The target was a metalloregulator of the ArsR/SmtB transcription factor family, from Gammaproteobacteria.

Target sequence: MNVINFYKLLSDPSRLKILLLLQQEELCVCELMHALEESQPKVSRNLSELKKGKLVIDRKSAQWVFYKLNPDLESWIKNVITETGKFNSQLTSTPLSRLDKMENRPNKF

Starting minibinder: MKIELEKVSEEGDFVIFRLTIDADLNTAIGVQERYGFNDDYDVDDYEALTDFEKVDGKYVSIFRVNKKFEEEVLRKIDEAKEKLNQ

In silico complex, binder last:
């Protein structure tokens, strides 16, 4: 992956938070909307950008599309994402709390 | 659940659809993301234009796709009706 393109993808606050949440668990659009308190158009477009950049992949199950961090990412990219989340927990603490309280979350089978 | 798809208009290279789903909000979002949008679409070929809002007891949203995919969206939503309707 081109290093400049990688950092351009991370430079959007919403896209960065999405990526850090997906590092922790597989999530759908509705879960990300709830966690971030963002609209469906905004979340859906940012996921499409991350998927086009190959930072995330998806899978389909029943009515759901679930996203996760691409497992085939180069080690240095995984390390940047991990270190960013580790030392900037304020970016995800509230979103993670909202997710824990969310009702009617999709089954991830 | 009952799923309805209605072509509303065409704007430039895009077809505008209205999707109506008689289910909970999260399911409605899931169906649109799963069956209204295709993995093969470029990021610029589709977009949810509105959030789902409740109208007459059902969730309604507007989205667009590049008109070259109009028939594929119709087919995918028919698939959703077959697999998800009760």
């Amino acid at each position: 992956m081109n290093v400049i393109n990688f950092y351009k993808l991370l430079s959007d606050p919403s896209r960065l938070k999405i990526l850090l949440l997906l590092q922790q668990e597989e999530l759908c659009v509705c879960e990300l909307m709830h966690a971030l308190e963002e609209s469906q158009p905004k979340v859906s477009r940012n996921l499409s950008e991350l998927k086009k950049g190959k930072l995330v992949i998806d899978r389909k199950s029943a009515q759901w599309v679930f996203y996760k961090l691409n497992p085939d990412l180069e080690s240095w990219i995984k390390n940047v994402i991990t270190e960013t989340g580790k030392f900037n927990s304020q970016l995800t603490s509230t979103p993670l709390s909202r997710l824990d309280k969310m009702e009617n979350r999709p089954n991830k089978f | 659940m009952k799923i309805e798809l209605e072509k509303v208009s065409e704007e430039g290279d895009f077809v505008i659809f209205r999707l109506t789903i008689d289910a909970d909000l999260n399911t409605a979002i899931g169906v649109q993301e799963r069956y209204g949008f295709n993995d093969d679409y470029d990021v610029d070929d589709y977009e949810a234009l509105t959030d789902f809002e409740k109208v007459d007891g059902k969730y309604v949203s507007i989205f667009r796709v590049n008109k070259k995919f109009e028939e594929e969206v119709l087919r995918k939503i028919d698939e959703a009706k077959e697999k998800l309707n009760q």

All structures and binding outcomes here were computed rather than measured.

## Mutant 1: N26I, A48I

In the binder's first helix, N26 lay against target C30 and W64 and hydrogen-bonded to the N104 backbone, while binder strand residue A48 touched target Q40 and P41. The mutant was predicted to be a better binder and became the reference, the design on which further substitutions were made.

I26 traded the hydrogen bond for packing against target N104 and P106, and I48 kept alanine's partners. A salt bridge to target R45 passed from binder D44 to E47. Extra nonpolar surface probably helped, though neither substitution was tested alone.

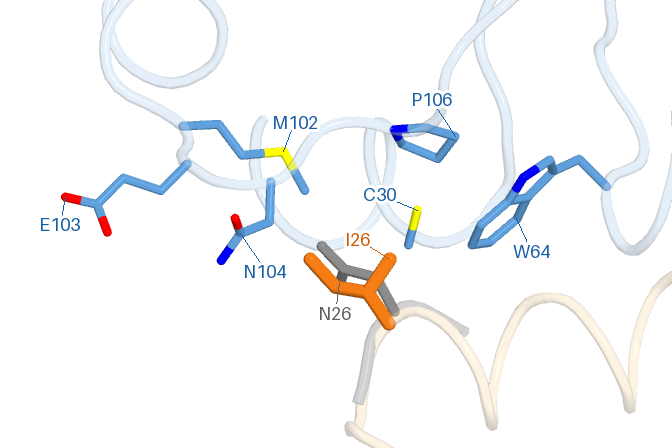
N26I, with the old side chain gray, the new one orange, and target residues including C30, W64, N104 and P106 blue. Only one of the repeated predictions is pictured each time, with dashes for its possible hydrogen bonds; the text counts only contacts that most of the models share.

## Mutant 2: I29L, T50F

Binder helix residue I29 nestled among target V29, C30, M33 and Q40, and loop residue T50 grazed target P41. After these substitutions, the binder showed a large loss in predicted affinity.

L29 kept only target C30 and M33, F50 found no lasting partner, and salt bridges to target K52 and K60 disappeared. Leucine's different branching may have fitted this patch poorly.

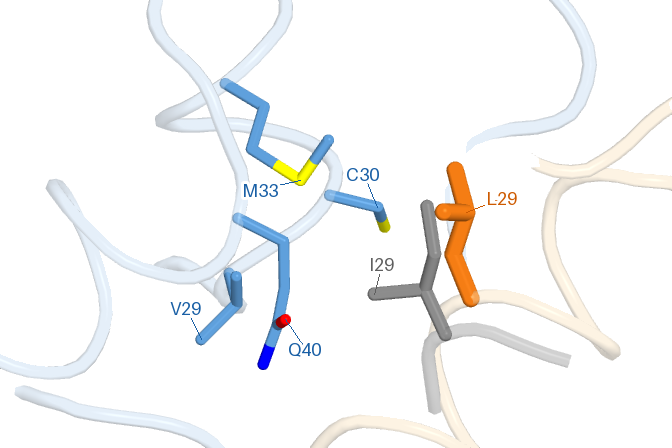
I29L beside target V29, C30, M33 and Q40.

## Mutant 3: Q32N, D42Y

Q32, on the binder's helix, hydrogen-bonded to target Q40, and loop residue D42 formed a salt bridge with target K52. This variant was one to drop, expected to bind far worse.

The shorter N32 hardly reached target Q40, and Y42 made no stable contact. Binder E33 also lost its bond to Q40 and gained one to target Y67. Either that rearrangement or the missing salt bridge could have been responsible.

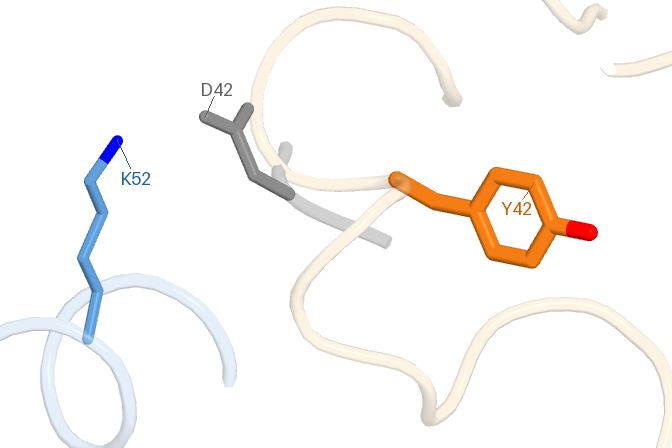
D42Y beside target K52.

## Mutant 4: E33P, T50S

Binder helix residue E33 touched target V29 and hydrogen-bonded to Q40 and S44, whereas T50 only brushed target P41. In predicted binding, the advantage went to the reference by a wide margin.

The mutant could not be placed reliably on the target. Proline removes the carboxylate and tends to break helices, making it the likelier culprit.

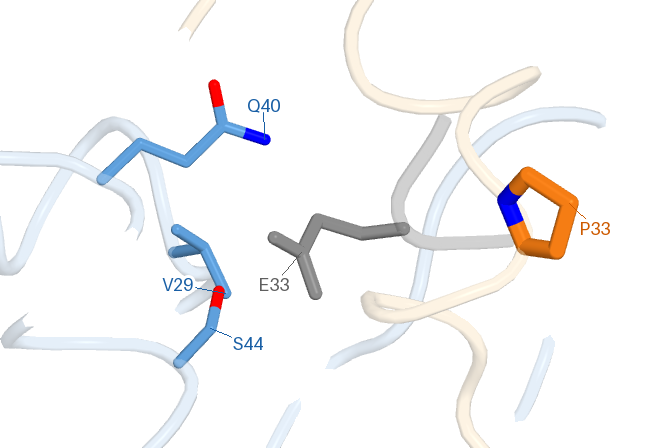
E33P laid onto the reference pose, with target V29, Q40 and S44.

## Mutant 5: E33H, D39A

Binder E33 linked target Q40 and S44, while loop residue D39 paired with target K51 and K60, close to the like-charged D58. The substitutions made the modelled binding far worse.

H33 bonded to target Y67 instead, and A39 settled against target L47, S48 and Y67. Binder I29 lost touch with target V29. Histidine apparently could not reproduce glutamate's hydrogen bonds.

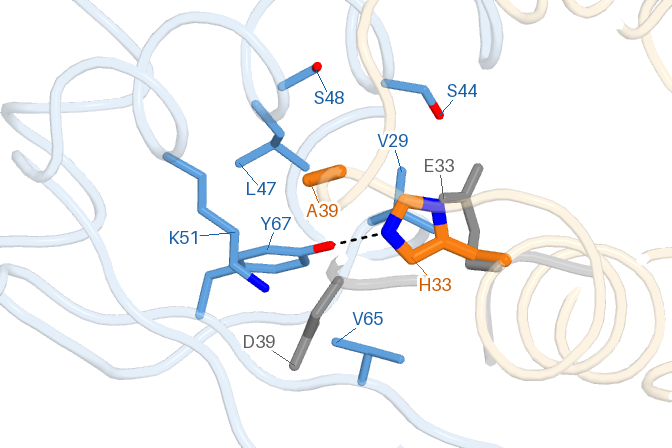
E33H and D39A among target residues including V29, S44, K51 and Y67.

## Mutant 6: T27L, D39A

Binder helix residue T27 skimmed target Q63 and W64, and D39 held target K51 and K60. With both replaced, predicted binding was roughly maintained, and the reference stayed.

L27 packed against target Q63 and W64, and A39 against target Y67. Either the aspartate's salt bridges were dispensable here, or new packing offset their loss.

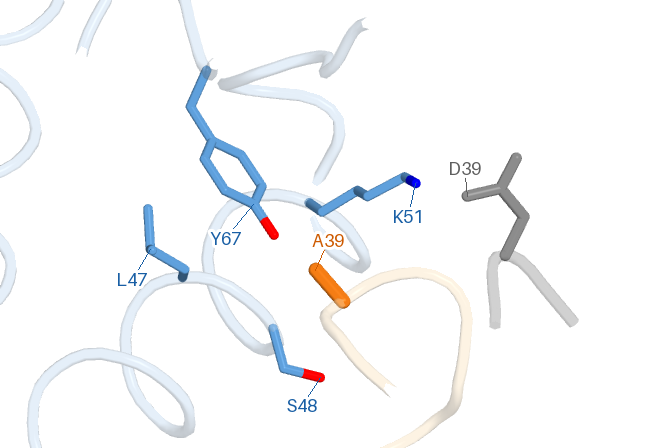
D39A near target L47, S48, K51 and Y67, with the old binder laid onto the new pose.

## Mutant 7: D51G, L84I

Binder loop residue D51 touched target S39 and hydrogen-bonded to the Q40 backbone. L84, in the binder's second helix, met target Q63. The prediction was a worse binder.

G51 only grazed target Q40 and P41, I84 had no stable contact, and binder E33 lost its bond to Q40. A looser hold around Q40 was a plausible cause, though the lost Q63 contact may have contributed.

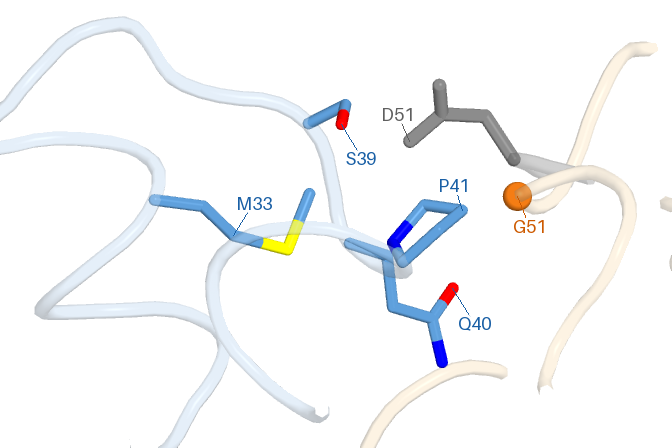
D51G beside target M33, S39, Q40 and P41.

## Mutant 8: Q32L, E47F

Binder Q32 bonded to target Q40, and strand residue E47 formed a salt bridge with target R45. After the substitutions, computed affinity was about level with the reference, and neither was kept.

L32 scarcely touched target Q40, but binder I29 gained a backbone hydrogen bond to it, and F47 lay against target R45. Both original polar contacts therefore seemed replaceable.

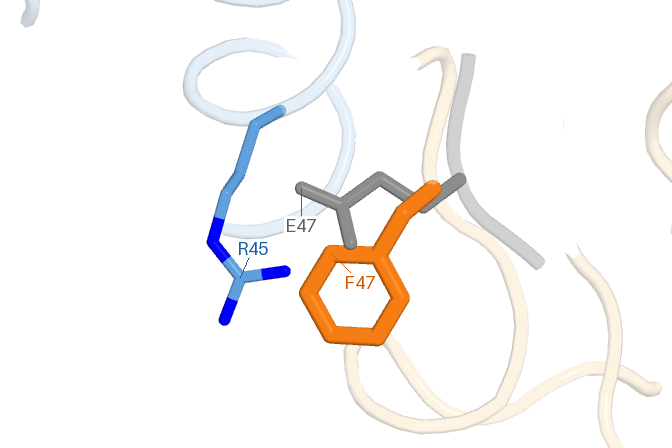
E47F beside target R45.

## Mutant 9: R34E, K58Y

Binder helix residue R34 stretched along target K60, Q63, W64 and V65 and bonded to the A62 backbone. Binder strand residue K58 had no regular target partner. The variant was discarded, with far weaker predicted binding.

E34 retained only target K60 and Q63, and Y58 gained nothing. Glutamate is shorter than arginine and cannot donate a hydrogen bond to a backbone carbonyl, which probably explained the loss.

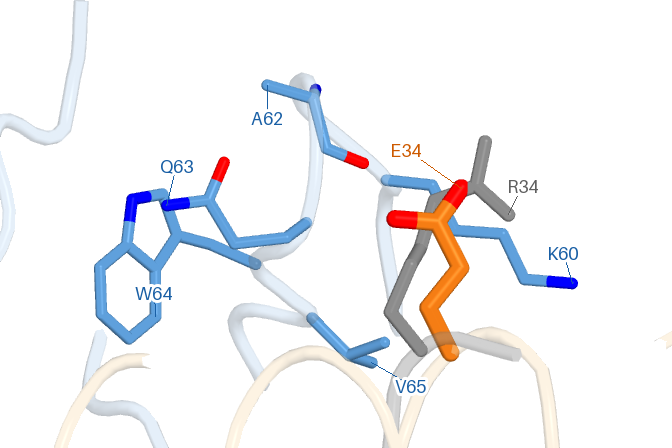
R34E beside target K60, A62, Q63, W64 and V65.

## Mutant 10: E33R, D42N

Binder E33 bonded to target Q40 and S44, and D42 paired with target K52. The predicted comparison strongly favored the reference.

R33 kept the bond to target S44 but exchanged Q40 for Y67. N42 made no lasting contact, and binder D39 lost its bridge to target K60. Making the binder more positive probably suited this lysine-bearing surface poorly.

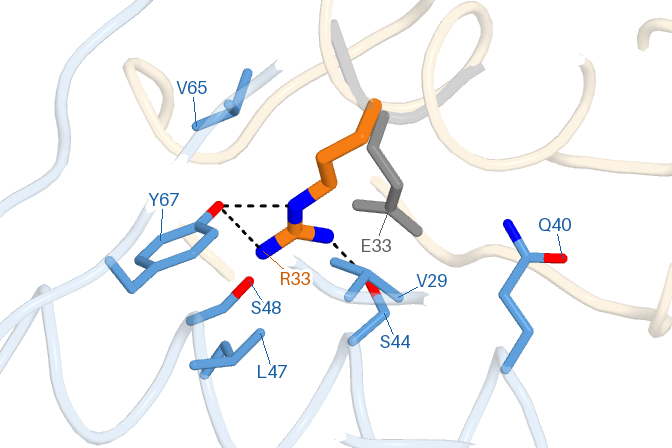
E33R among target residues including V29, Q40, S44 and Y67.

## Mutant 11: E33H, F52W

Binder E33 held target Q40 and S44, while loop residue F52 just brushed Q40. Together, the substitutions made the expected binding far worse.

H33 again turned to target Y67, and salt bridges to target R45 and K60 vanished. W52 did hydrogen-bond to target Q40, suggesting that reaching it from elsewhere was not enough to replace the glutamate.

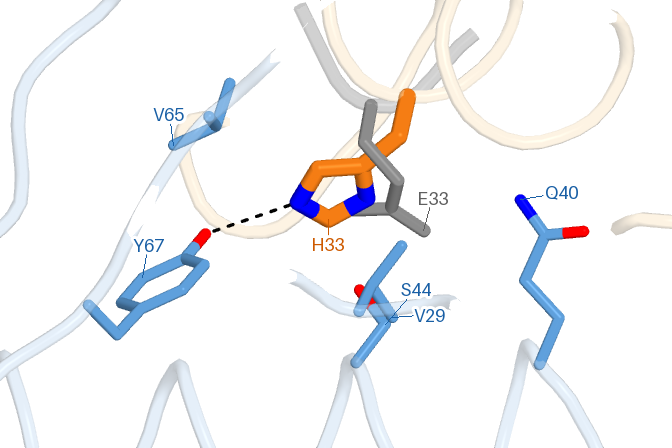
E33H beside target V29, Q40, S44, V65 and Y67.

## Mutant 12: N38G, V43P

In the binder's loop, N38 had no steady partner on the target, and V43 rested on target S48 and E49. With these substitutions applied, predicted binding was enhanced, and the mutant became the reference.

P43 kept valine's contacts, reached target K52 and added a backbone hydrogen bond with R45. G38 made no stable contact, and binder D39's salt bridge to target K51 became a backbone hydrogen bond. Proline may have stiffened a useful loop shape while glycine eased a turn, but their effects were not separated.

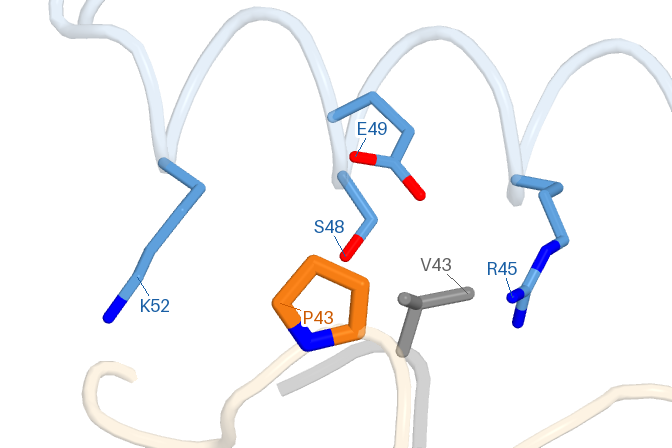
V43P beside target R45, S48, E49 and K52.

## Mutant 13: M1P, Q32N

The binder's terminal M1 had no consistent target contact, and Q32 bonded to target Q40. This was, by prediction, a far worse binder.

P1 stayed uninvolved and N32 fell short. As in mutant 3, binder E33 switched from target Q40 to Y67. Since leucine had been tolerated at position 32, disturbing E33 seemed a better explanation than losing glutamine's own bond.

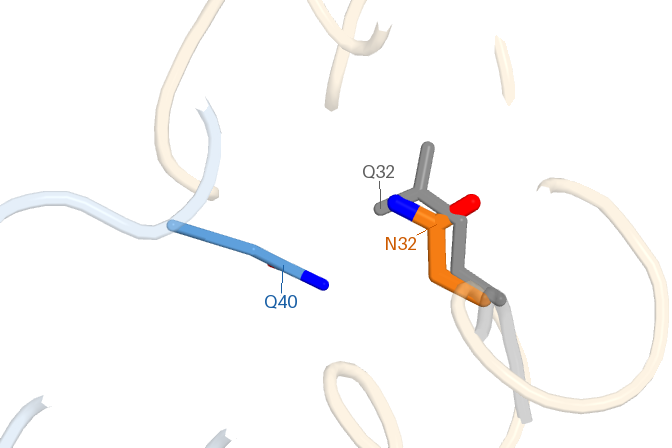
Q32N beside target Q40.

## Mutant 14: D39S, K83L

Binder D39 now had a backbone hydrogen bond with target K51 and a salt bridge with K60. K83, on the binder's second helix, had no stable target contact. After the change, predicted affinity fell.

S39 kept the K51 bond and touched target V65, while binder D40 took over the K60 bridge. Binder Y46 and P43 lost their hydrogen bonds to target S48 and R45, suggesting a costly loop rearrangement.

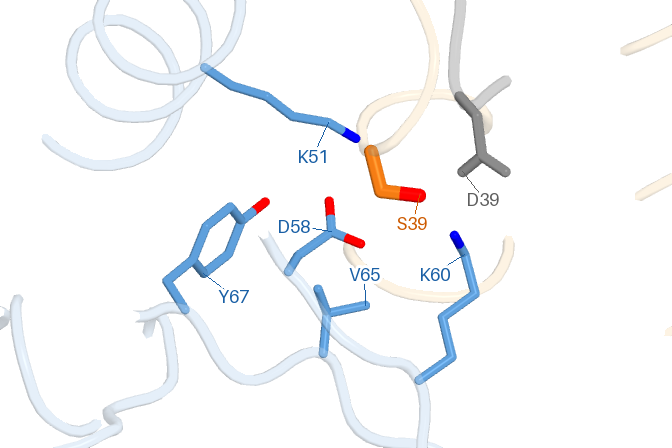
D39S near target K51, K60 and V65, with the old binder laid onto the new pose.

## Mutant 15: D39S, E82K

Binder D39 engaged target K51 and K60, whereas second-helix residue E82 had no regular target partner. This variant was dropped, as it was expected to bind worse.

Here S39 hydrogen-bonded to target D58 and Y67. Binder D40 again paired with target K60, now near the like-charged D58. The new bonds apparently did not repay those lost once more by binder Y46 and P43.

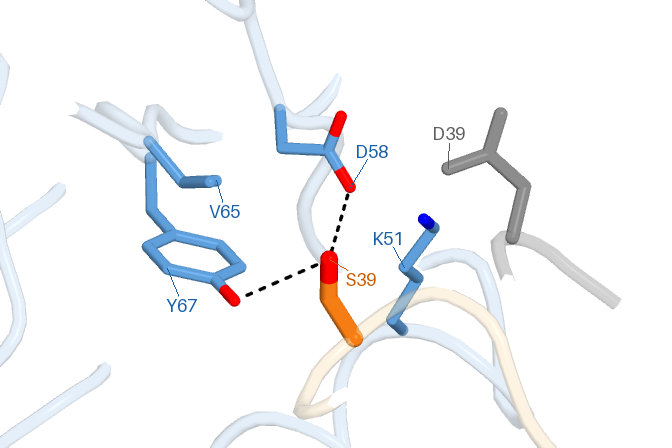
D39S near target D58 and Y67, with the old binder laid onto the new pose.

## Mutant 16: D39S, R64K

Binder D39, the partner of target K51 and K60, changed alongside R64, a strand residue without steady target contact. The reference had the advantage in computed binding.

S39 behaved as in mutant 14, and K64 stayed uninvolved. Binder P43 kept its hydrogen bond this time, but Y46 again lost its bond to target S48. Three similar results with different companions pointed to the serine, perhaps acting through that shared loss.

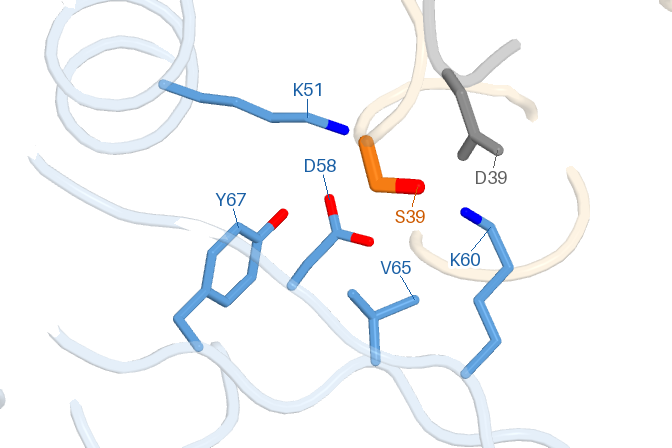
D39S near target K51, D58, K60 and V65, with the old binder laid onto the new pose.

## Mutant 17: D39R, P43Y

Binder D39 held target K51 and K60, and P43 met target R45, S48, E49 and K52. Replacing both made predicted binding far worse.

R39 gained a salt bridge to target D58 but sat near the positive K51 and K60. Y43 lay against target S44, R45 and S48 without proline's backbone bond, and binder Y46 lost its S48 bond. Charge repulsion and a reshaped loop were both plausible causes.

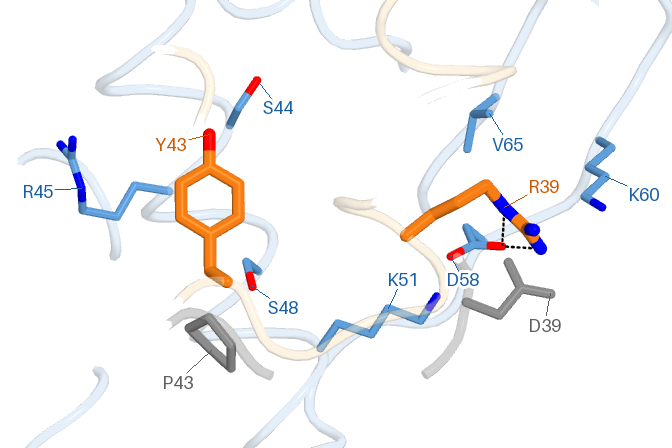
D39R and P43Y near target R45, S48, K51, D58 and K60, with the old binder laid onto the new pose.

## Mutant 18: I48N, D51E

Binder I48 covered target Q40 and P41, and D51 touched target S39 and bonded to the Q40 backbone. With both substituted, modelled binding was sharply reduced.

N48 retained only target P41, E51 scarcely reached target S39, and binder D39 lost its bonds to both lysines. Position 48 probably needed nonpolar packing, and glutamate may have been too long for aspartate's hydrogen bond.

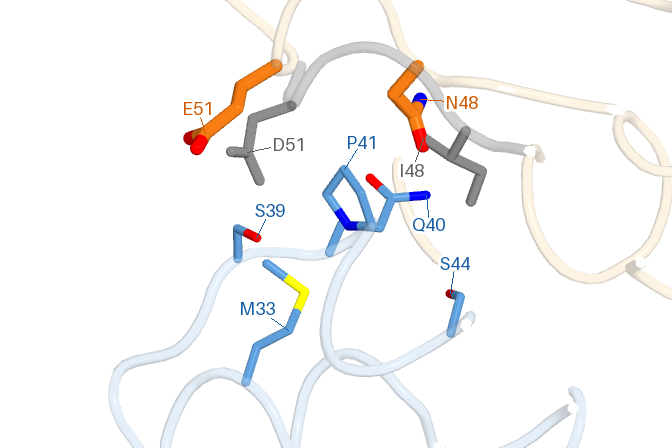
I48N and D51E beside target M33, S39, Q40, P41 and S44.

## Mutant 19: I29V, G30I

On the binder's helix, I29 contacted target V29, C30, M33 and Q40, while G30 skimmed target Q63 and W64. After the substitutions, predicted affinity fell steeply.

The new valine missed target V29. Binder I30 packed against target Q63 and W64, but I26 lost target N104 and P106. The smaller residue may have left a gap, or the larger one may have nudged the helix away.

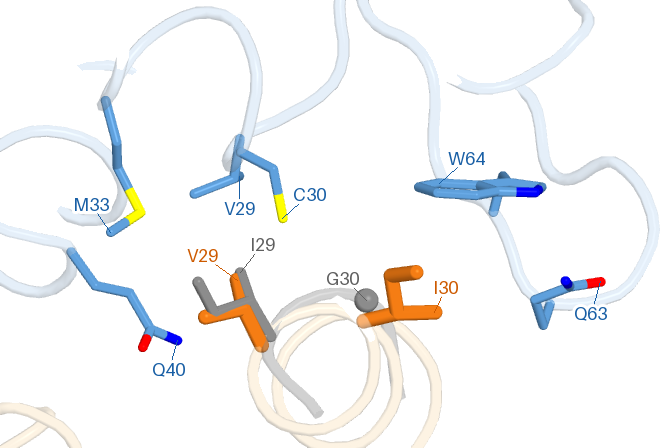
I29V and G30I beside target V29, C30, M33, Q40, Q63 and W64.

## What the predictions favor

Mutant 12 was the best design, carrying N26I, N38G, V43P and A48I. It had a confidently modelled interface and was predicted to bind far better than the start.

Final sequence: MKIELEKVSEEGDFVIFRLTIDADLITAIGVQERYGFGDDYDPDDYEILTDFEKVDGKYVSIFRVNKKFEEEVLRKIDEAKEKLNQ

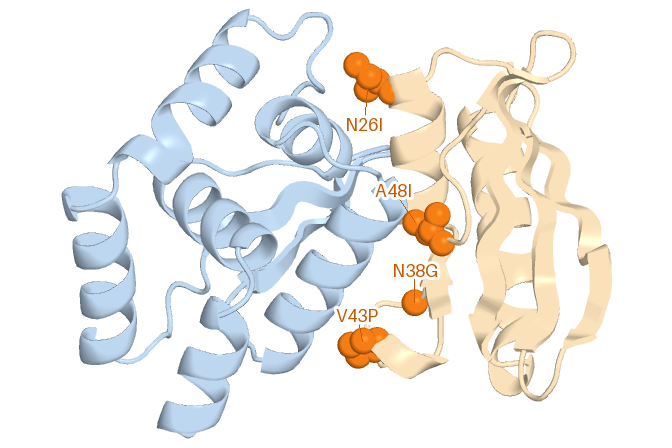
The final complex, with the target pale blue, the binder pale orange and side chains that differ from the start as orange spheres.

Because substitutions came in pairs, preferences at single positions remain inferences. On the binder's first helix, the predictions favor isoleucines at 26 and 29 against the target patch around C30, glutamate at 33 for target Q40 and S44, and arginine at 34 along target K60 to V65. Beyond the helix, they favor an acidic loop with G38 and P43 facing the target's R45 and lysines, Y46 bonded to target S48, and a nonpolar residue at 48 with aspartate at 51 around target Q40.

Binder positions 27 and 47 appeared to tolerate larger nonpolar residues, alongside alanine at 39 and leucine at 32 respectively. The predictions argue against asparagine at 32 or 48, serine or arginine at 39, and the replacements tried for binder I29, E33, R34, D42 and D51.